# A nanobody against a KTSC domain-containing protein

The target is a KTSC domain-containing protein from *Streptomyces*.

Target sequence: MPWGGVGLITSCASAVPLGADRGGEVLHQPVVSSNLKSIAYDPGGRILEVLFKSGAVYQYYQVPPSAYKDLLEANSKGRHLARFVKGKFPYRMVSPSS

Starting nanobody, numbered sequentially along its chain: EVQLVESGGGLVQPGGSLRLSCVGSGRDISRYLMGWYRQAPGQEPEFLARIYSVGITNYADSVKGRFTISRDLAKSTVYLQMDYLKPEDTAVYYCNARRPFSTDEAWGQGTQVTVSS

The two are predicted to dock like this:
Amino acid sequence: MPWGGVGLITSCASAVPLGADRGGEVLHQPVVSSNLKSIAYDPGGRILEVLFKSGAVYQYYQVPPSAYKDLLEANSKGRHLARFVKGKFPYRMVSPSS
Amino acid sequence: EVQLVESGGGLVQPGGSLRLSCVGSGRDISRYLMGWYRQAPGQEPEFLARIYSVGITNYADSVKGRFTISRDLAKSTVYLQMDYLKPEDTAVYYCNARRPFSTDEAWGQGTQVTVSS
């Protein structure tokens, strides 16, 4: 084990990412929103992934856990994403709208 | 699986520079999130830099402006350029590859960097 176990404590305890059957994938969770369908967050990579109701999928990079928590707690997730995530973190569309 | 081998560590004087290399094999590293971490004895591991598969980079505040992550996909290699080295940069440096949204992850064996007069 190359690390002294510090990452063990924090990453092991948190989100049992689910991919219960294989690679332990981080699953999307549905959200209540007029334009967002679901989101997923990879804390190890600081990547937020958003599936829009249009079918488009975006990834946002360099997203700290606190920014993800703020999005989860926002009254309007779509507005919060537009105001505080899209303008602050680099991103790419990884699948177009259908 | 991807296998990672670091090299380029050594002894350097304060203010000096080193470039670490991490050669990946087994799988195409262009699809991985690649990163550099370090650990000094008696201390917790510290994130230094990452390069996303799309080429975007991210740095820890402690090394921003002094360290640069880059990659050469044709050589399956990720680099860490370290400038203006200080004694507190002394540690074992590790390369990491992971597939986002999964537990697919690999670590190198580490390379020692010692910054000392």

Every structure here is a model, and every statement about binding is a prediction drawn from it, not a measurement.

## CDR1 and the CDR3 loop

In round 1, here is what L33R+T103S does to the binder: it sharply lowers predicted affinity. L33 in CDR1 rests against the target's G45, and T103 in CDR3 against its G24. The variant docks differently, with R33 hydrogen-bonding to the backbone of target R22 and S103 only grazing that residue. A long, charged side chain may fit poorly against G45, but the two edits are not separated here.

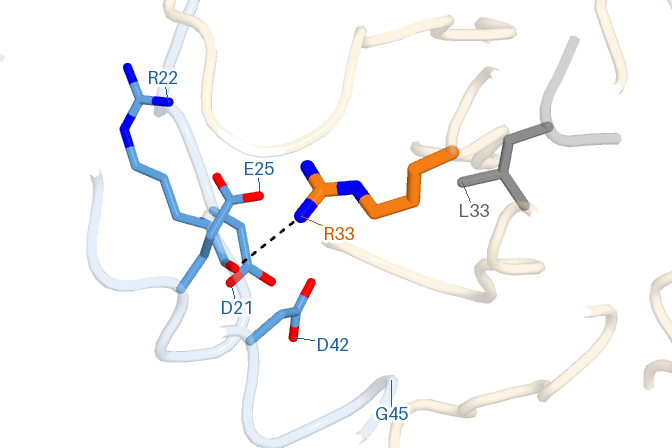
L33R near target R22 and G45, with the old side chain in gray, the new one in orange and target residues in blue. Throughout, dashed lines are the polar contacts of just the one model drawn; some don't hold up in repeat predictions, and the text doesn't count them.

Carrying F101K in round 2, the binder is predicted to attach far less firmly. F101 in CDR3 lies against the target's V26, A40, Y41, D42, I47 and E49, while its backbone hydrogen-bonds to V26 and D42. The lysine variant finds no reliable pose. Despite the acidic residues nearby, this site appears to want a broad nonpolar surface more than a positive charge.

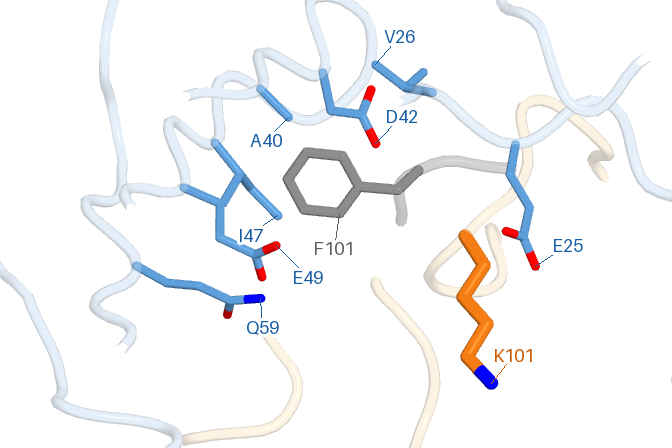
F101K laid onto the earlier design's pose, with target V26, A40, D42, I47 and E49.

## The CDR2 and CDR3 contacts

As far as predicted binding goes, N58D in round 3 is beneficial, and the variant becomes the running best. This CDR2 position touches the target's Q62 as either asparagine or aspartate, while binder Y52 stops packing against Q62. The contacts do not explain the gain, though a negative charge may suit the vicinity of target R46.

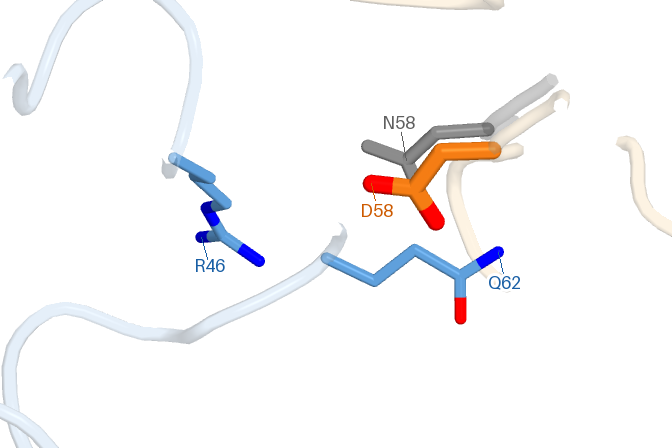
N58D with target R46 and Q62.

With R98I+P100I in round 4, the binder is expected to bind much less tightly. In CDR3, R98 forms a salt bridge with the target's D42 and touches G44, and P100 leans on target I47. The variant has no dependable pose. Isoleucine cannot keep the charge pair, and replacing proline may loosen the loop, so either edit could be responsible.

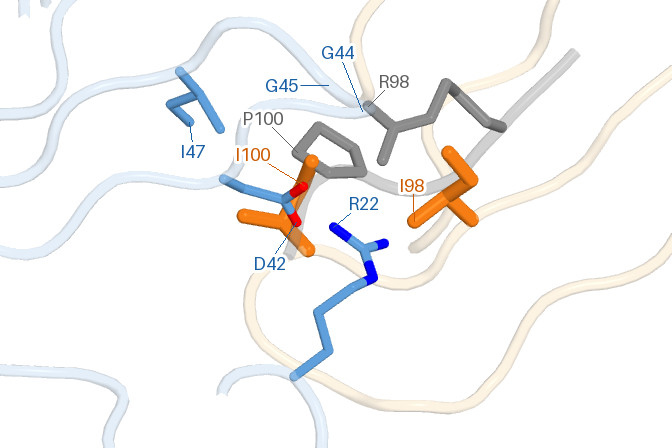
R98I+P100I with target D42, G44 and I47.

Introducing Y52M+I56F in round 5 greatly decreases predicted affinity. Y52 in CDR2 hydrogen-bonds to the backbone of target G45 and Q62 and packs against G45, I47 and Y61. M52 loses those bonds and touches only Y61 and Q62, while F56 keeps the isoleucine's contacts with target Y61, Q62 and P90. The lost tyrosine is a plausible cause, though the bulkier ring at 56 may contribute.

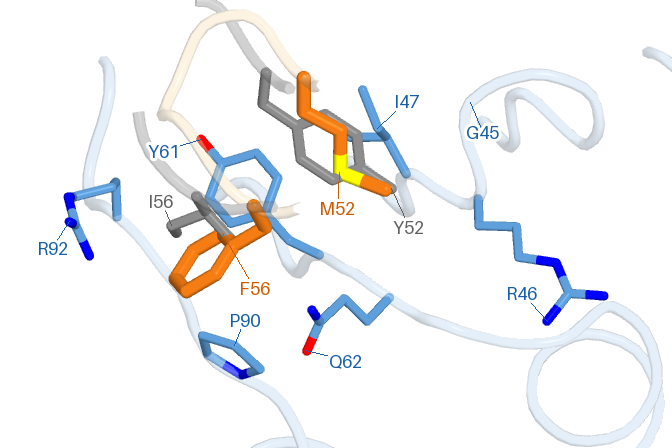
Y52M+I56F with target G45, I47, Y61, Q62 and P90.

If T103S is introduced alone, as in round 6, the predicted verdict is essentially no change, and the edit is not kept. Serine meets the target's G24 as threonine does, so the methyl group seems dispensable. This points to L33R as the likelier source of the loss in round 1.

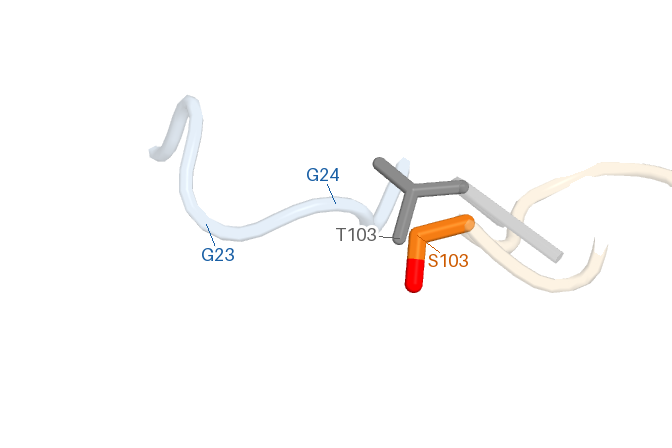
T103S with target G23 and G24.

In round 7, here is what I56D does: it steeply lowers predicted affinity. I56 covers the target's Y61, Q62 and P90, whereas the aspartate reaches only P90. The tyrosine and proline rings offer a largely nonpolar surface, which a short, charged side chain probably cannot cover without paying to shed its water.

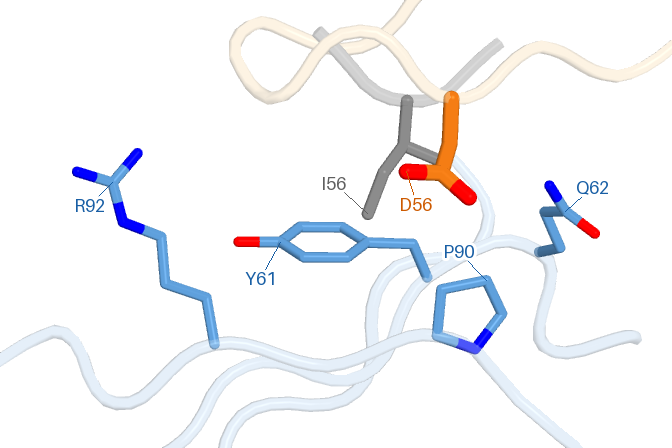
I56D with target Y61, Q62, P90 and R92.

Carrying F101L+S102K in round 8, the binder is expected to attach less firmly. L101 keeps the backbone hydrogen bonds and most of the packing, but loses the target's Y41. S102 only brushes target G24 and E25, while K102 forms a salt bridge with E25. That new pair evidently does not offset the cost, which may come from the smaller side chain at 101.

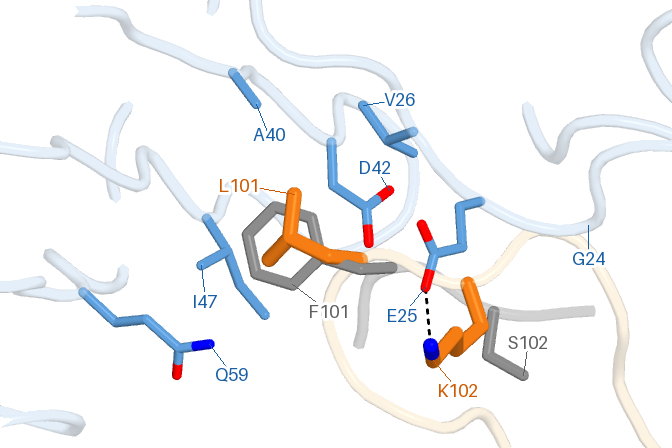
F101L+S102K with target E25, V26, A40, D42 and I47.

## Around the target's G45 and I47

For predicted binding, L33M+P100E in round 9 is beneficial, and both edits join N58D in the running best. M33 still contacts the target's G45, and E100 its I47. The pose shifts, however: binder D58 now forms a salt bridge with target R46, and binder I56 reaches target R92, while binder R98 leaves G44. The gain may come from this reseating, and neither edit can be credited alone.

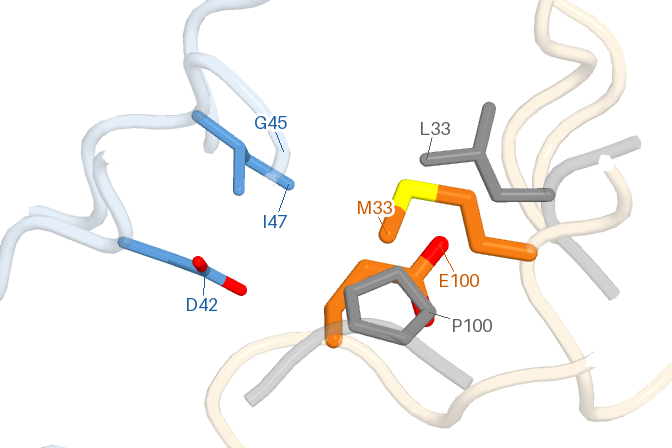
L33M+P100E with target D42, G45 and I47.

With Y52G+F101Y in round 10, the binder is expected to bind far less tightly. Glycine removes the tyrosine that now hydrogen-bonds to the backbone of target G45, R46 and Q62. Y101 adds a hydroxyl to the ring nestled among target V26, A40 and I47. No trustworthy pose emerges, so the result cannot show whether that hydroxyl alone would be tolerated.

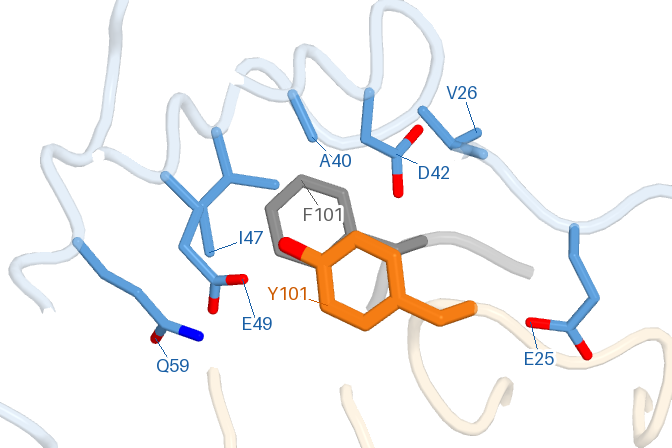
F101Y laid onto the earlier design's pose, with target V26, A40, I47 and E49.

## CDR3 beside the target's G23–E25 loop

Introducing S102A+T103A in round 11 leaves predicted affinity about unchanged, and the running best stands. Binder position 102 makes only glancing contact before and after. T103 hydrogen-bonds to the backbone of target G23 and G24, whereas A103, in a shifted pose, packs against G24 and E25. Neither hydroxyl appears essential, perhaps because packing makes up for the lost bonds.

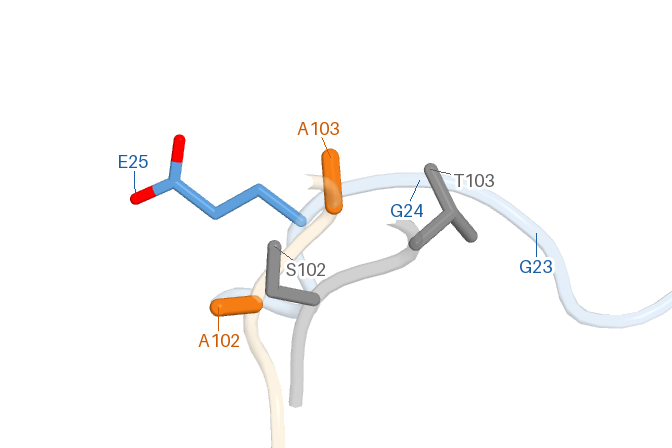
S102A+T103A with target G23, G24 and E25.

If D104S is introduced, as in round 12, the forecast is no real change, and it is not carried forward. D104 skims the target's G23, and S104 skims G24 after a shift in pose. A position this peripheral seems to gain little from its charge.

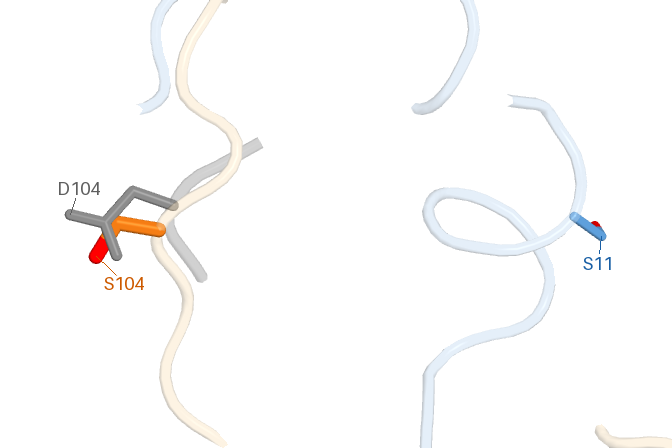
D104S with target S11.

## Charge pairs and backbone contacts

In round 13, here is what I56L+R98Y does: it greatly lowers predicted affinity. L56 keeps the contacts with target Y61, P90 and R92. Y98 replaces the salt bridge to target D42 with a hydrogen bond and packs against D42 and G44. The pose moves, and binder R50 and Y52 lose their hydrogen bonds to the backbone of target G44 and R46, respectively. As in round 4, losing the arginine is suspect, but the edit is not isolated.

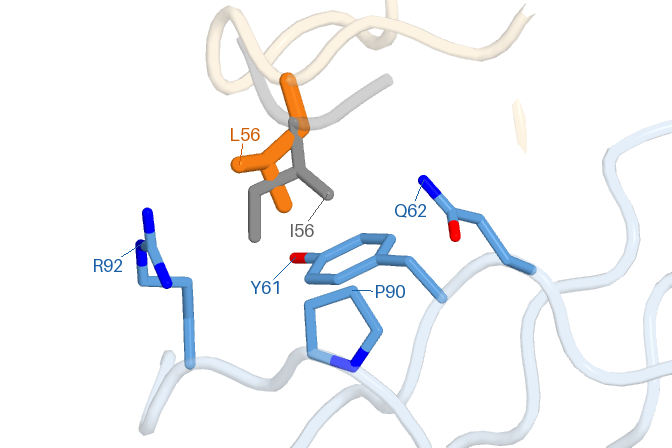
I56L with target Y61, Q62, P90 and R92.

Carrying E100S in round 14, the binder is predicted to attach less firmly. The serine leaves target I47 and hydrogen-bonds to the backbone of D21 and G23. In the shifted pose, binder F101 loses its backbone bond to target V26, and binder T103 its bond to G24. Proline and glutamate both lie against I47, so that contact may help hold CDR3 in register.

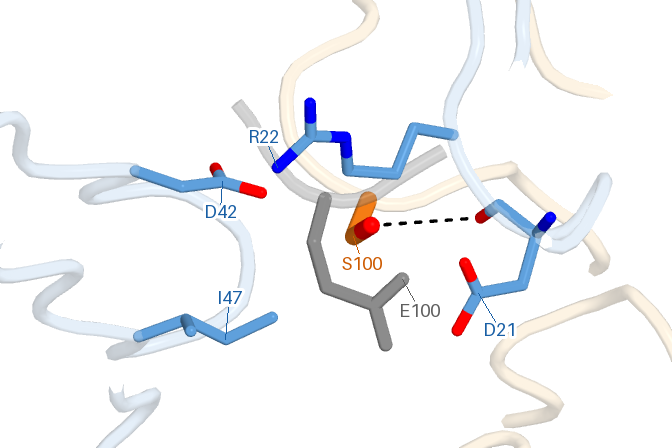
E100S with target D21, R22, D42 and I47.

As far as predicted binding goes, D58S+S102A in round 15 is strongly detrimental. S58 gives up the salt bridge to target R46 and the contact with Q62, while the backbone of A102 bonds to target R22. The binder shifts, pulling its M33 and R50 off the target's G44–G45 loop. Since S102A is tolerated alongside T103A in round 11, the lost aspartate is the likelier cause.

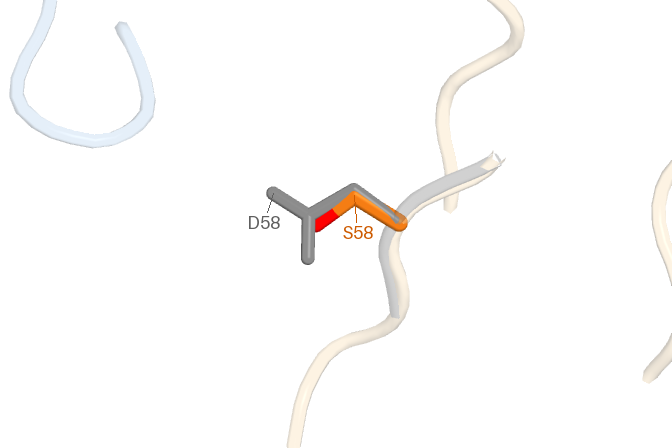
D58S, with the old binder laid onto the new pose and no target residue close enough to be drawn.

With Y52F in round 16, the binder is expected to bind less tightly. The ring still packs against target I47 and Y61, but the pose shifts, and the hydrogen bonds to the backbone of G45, R46 and Q62 disappear. Only a hydroxyl has been removed, which suggests that it anchors the ring to this stretch of target backbone.

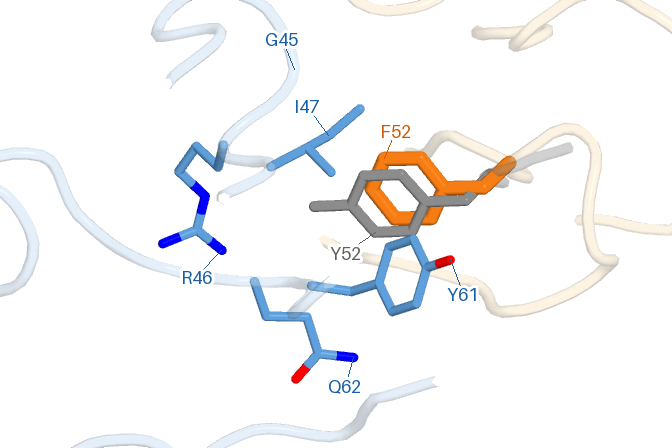
Y52F with target G45, R46, I47, Y61 and Q62.

## What the target wants

The best design overall carries L33M+N58D+P100E and is predicted to bind far better than the starting nanobody, with a confidently modelled interface.

Final sequence: EVQLVESGGGLVQPGGSLRLSCVGSGRDISRYMMGWYRQAPGQEPEFLARIYSVGITDYADSVKGRFTISRDLAKSTVYLQMDYLKPEDTAVYYCNARREFSTDEAWGQGTQVTVSS

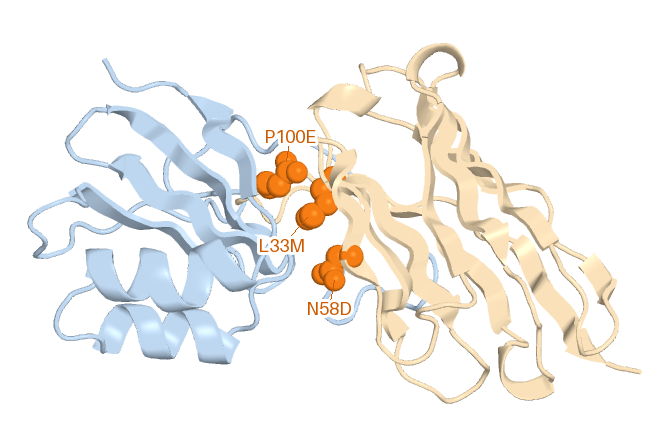
The final complex, with the target in pale blue, the binder in pale orange and the side chains that differ from the start as orange spheres.

The predictions favor two aromatic anchors on the binder: phenylalanine at 101, against target V26, A40, Y41 and I47, and tyrosine at 52, hydroxyl included. They favor a nonpolar isoleucine at 56, over target Y61 and P90, and two charge pairs, binder D58 with target R46 and binder R98 with target D42. The evidence for R98 comes only from paired edits.

Methionine at 33 and glutamate at 100 are favored together, lying against target G45 and I47. Binder R50, V54 and T57 add CDR2 contacts, and framework Y37, P45 and W107 pack around target W3, but none of these is tested. Binder positions 102 to 104 tolerate the small side chains tried.

The predictions disfavor lysine at 101, aspartate at 56, serine at 100, loss of the hydroxyl at 52 and, less certainly, arginine at 33. New polar contacts with the target's D21–E25 stretch do not appear to make up for disturbing the central ones.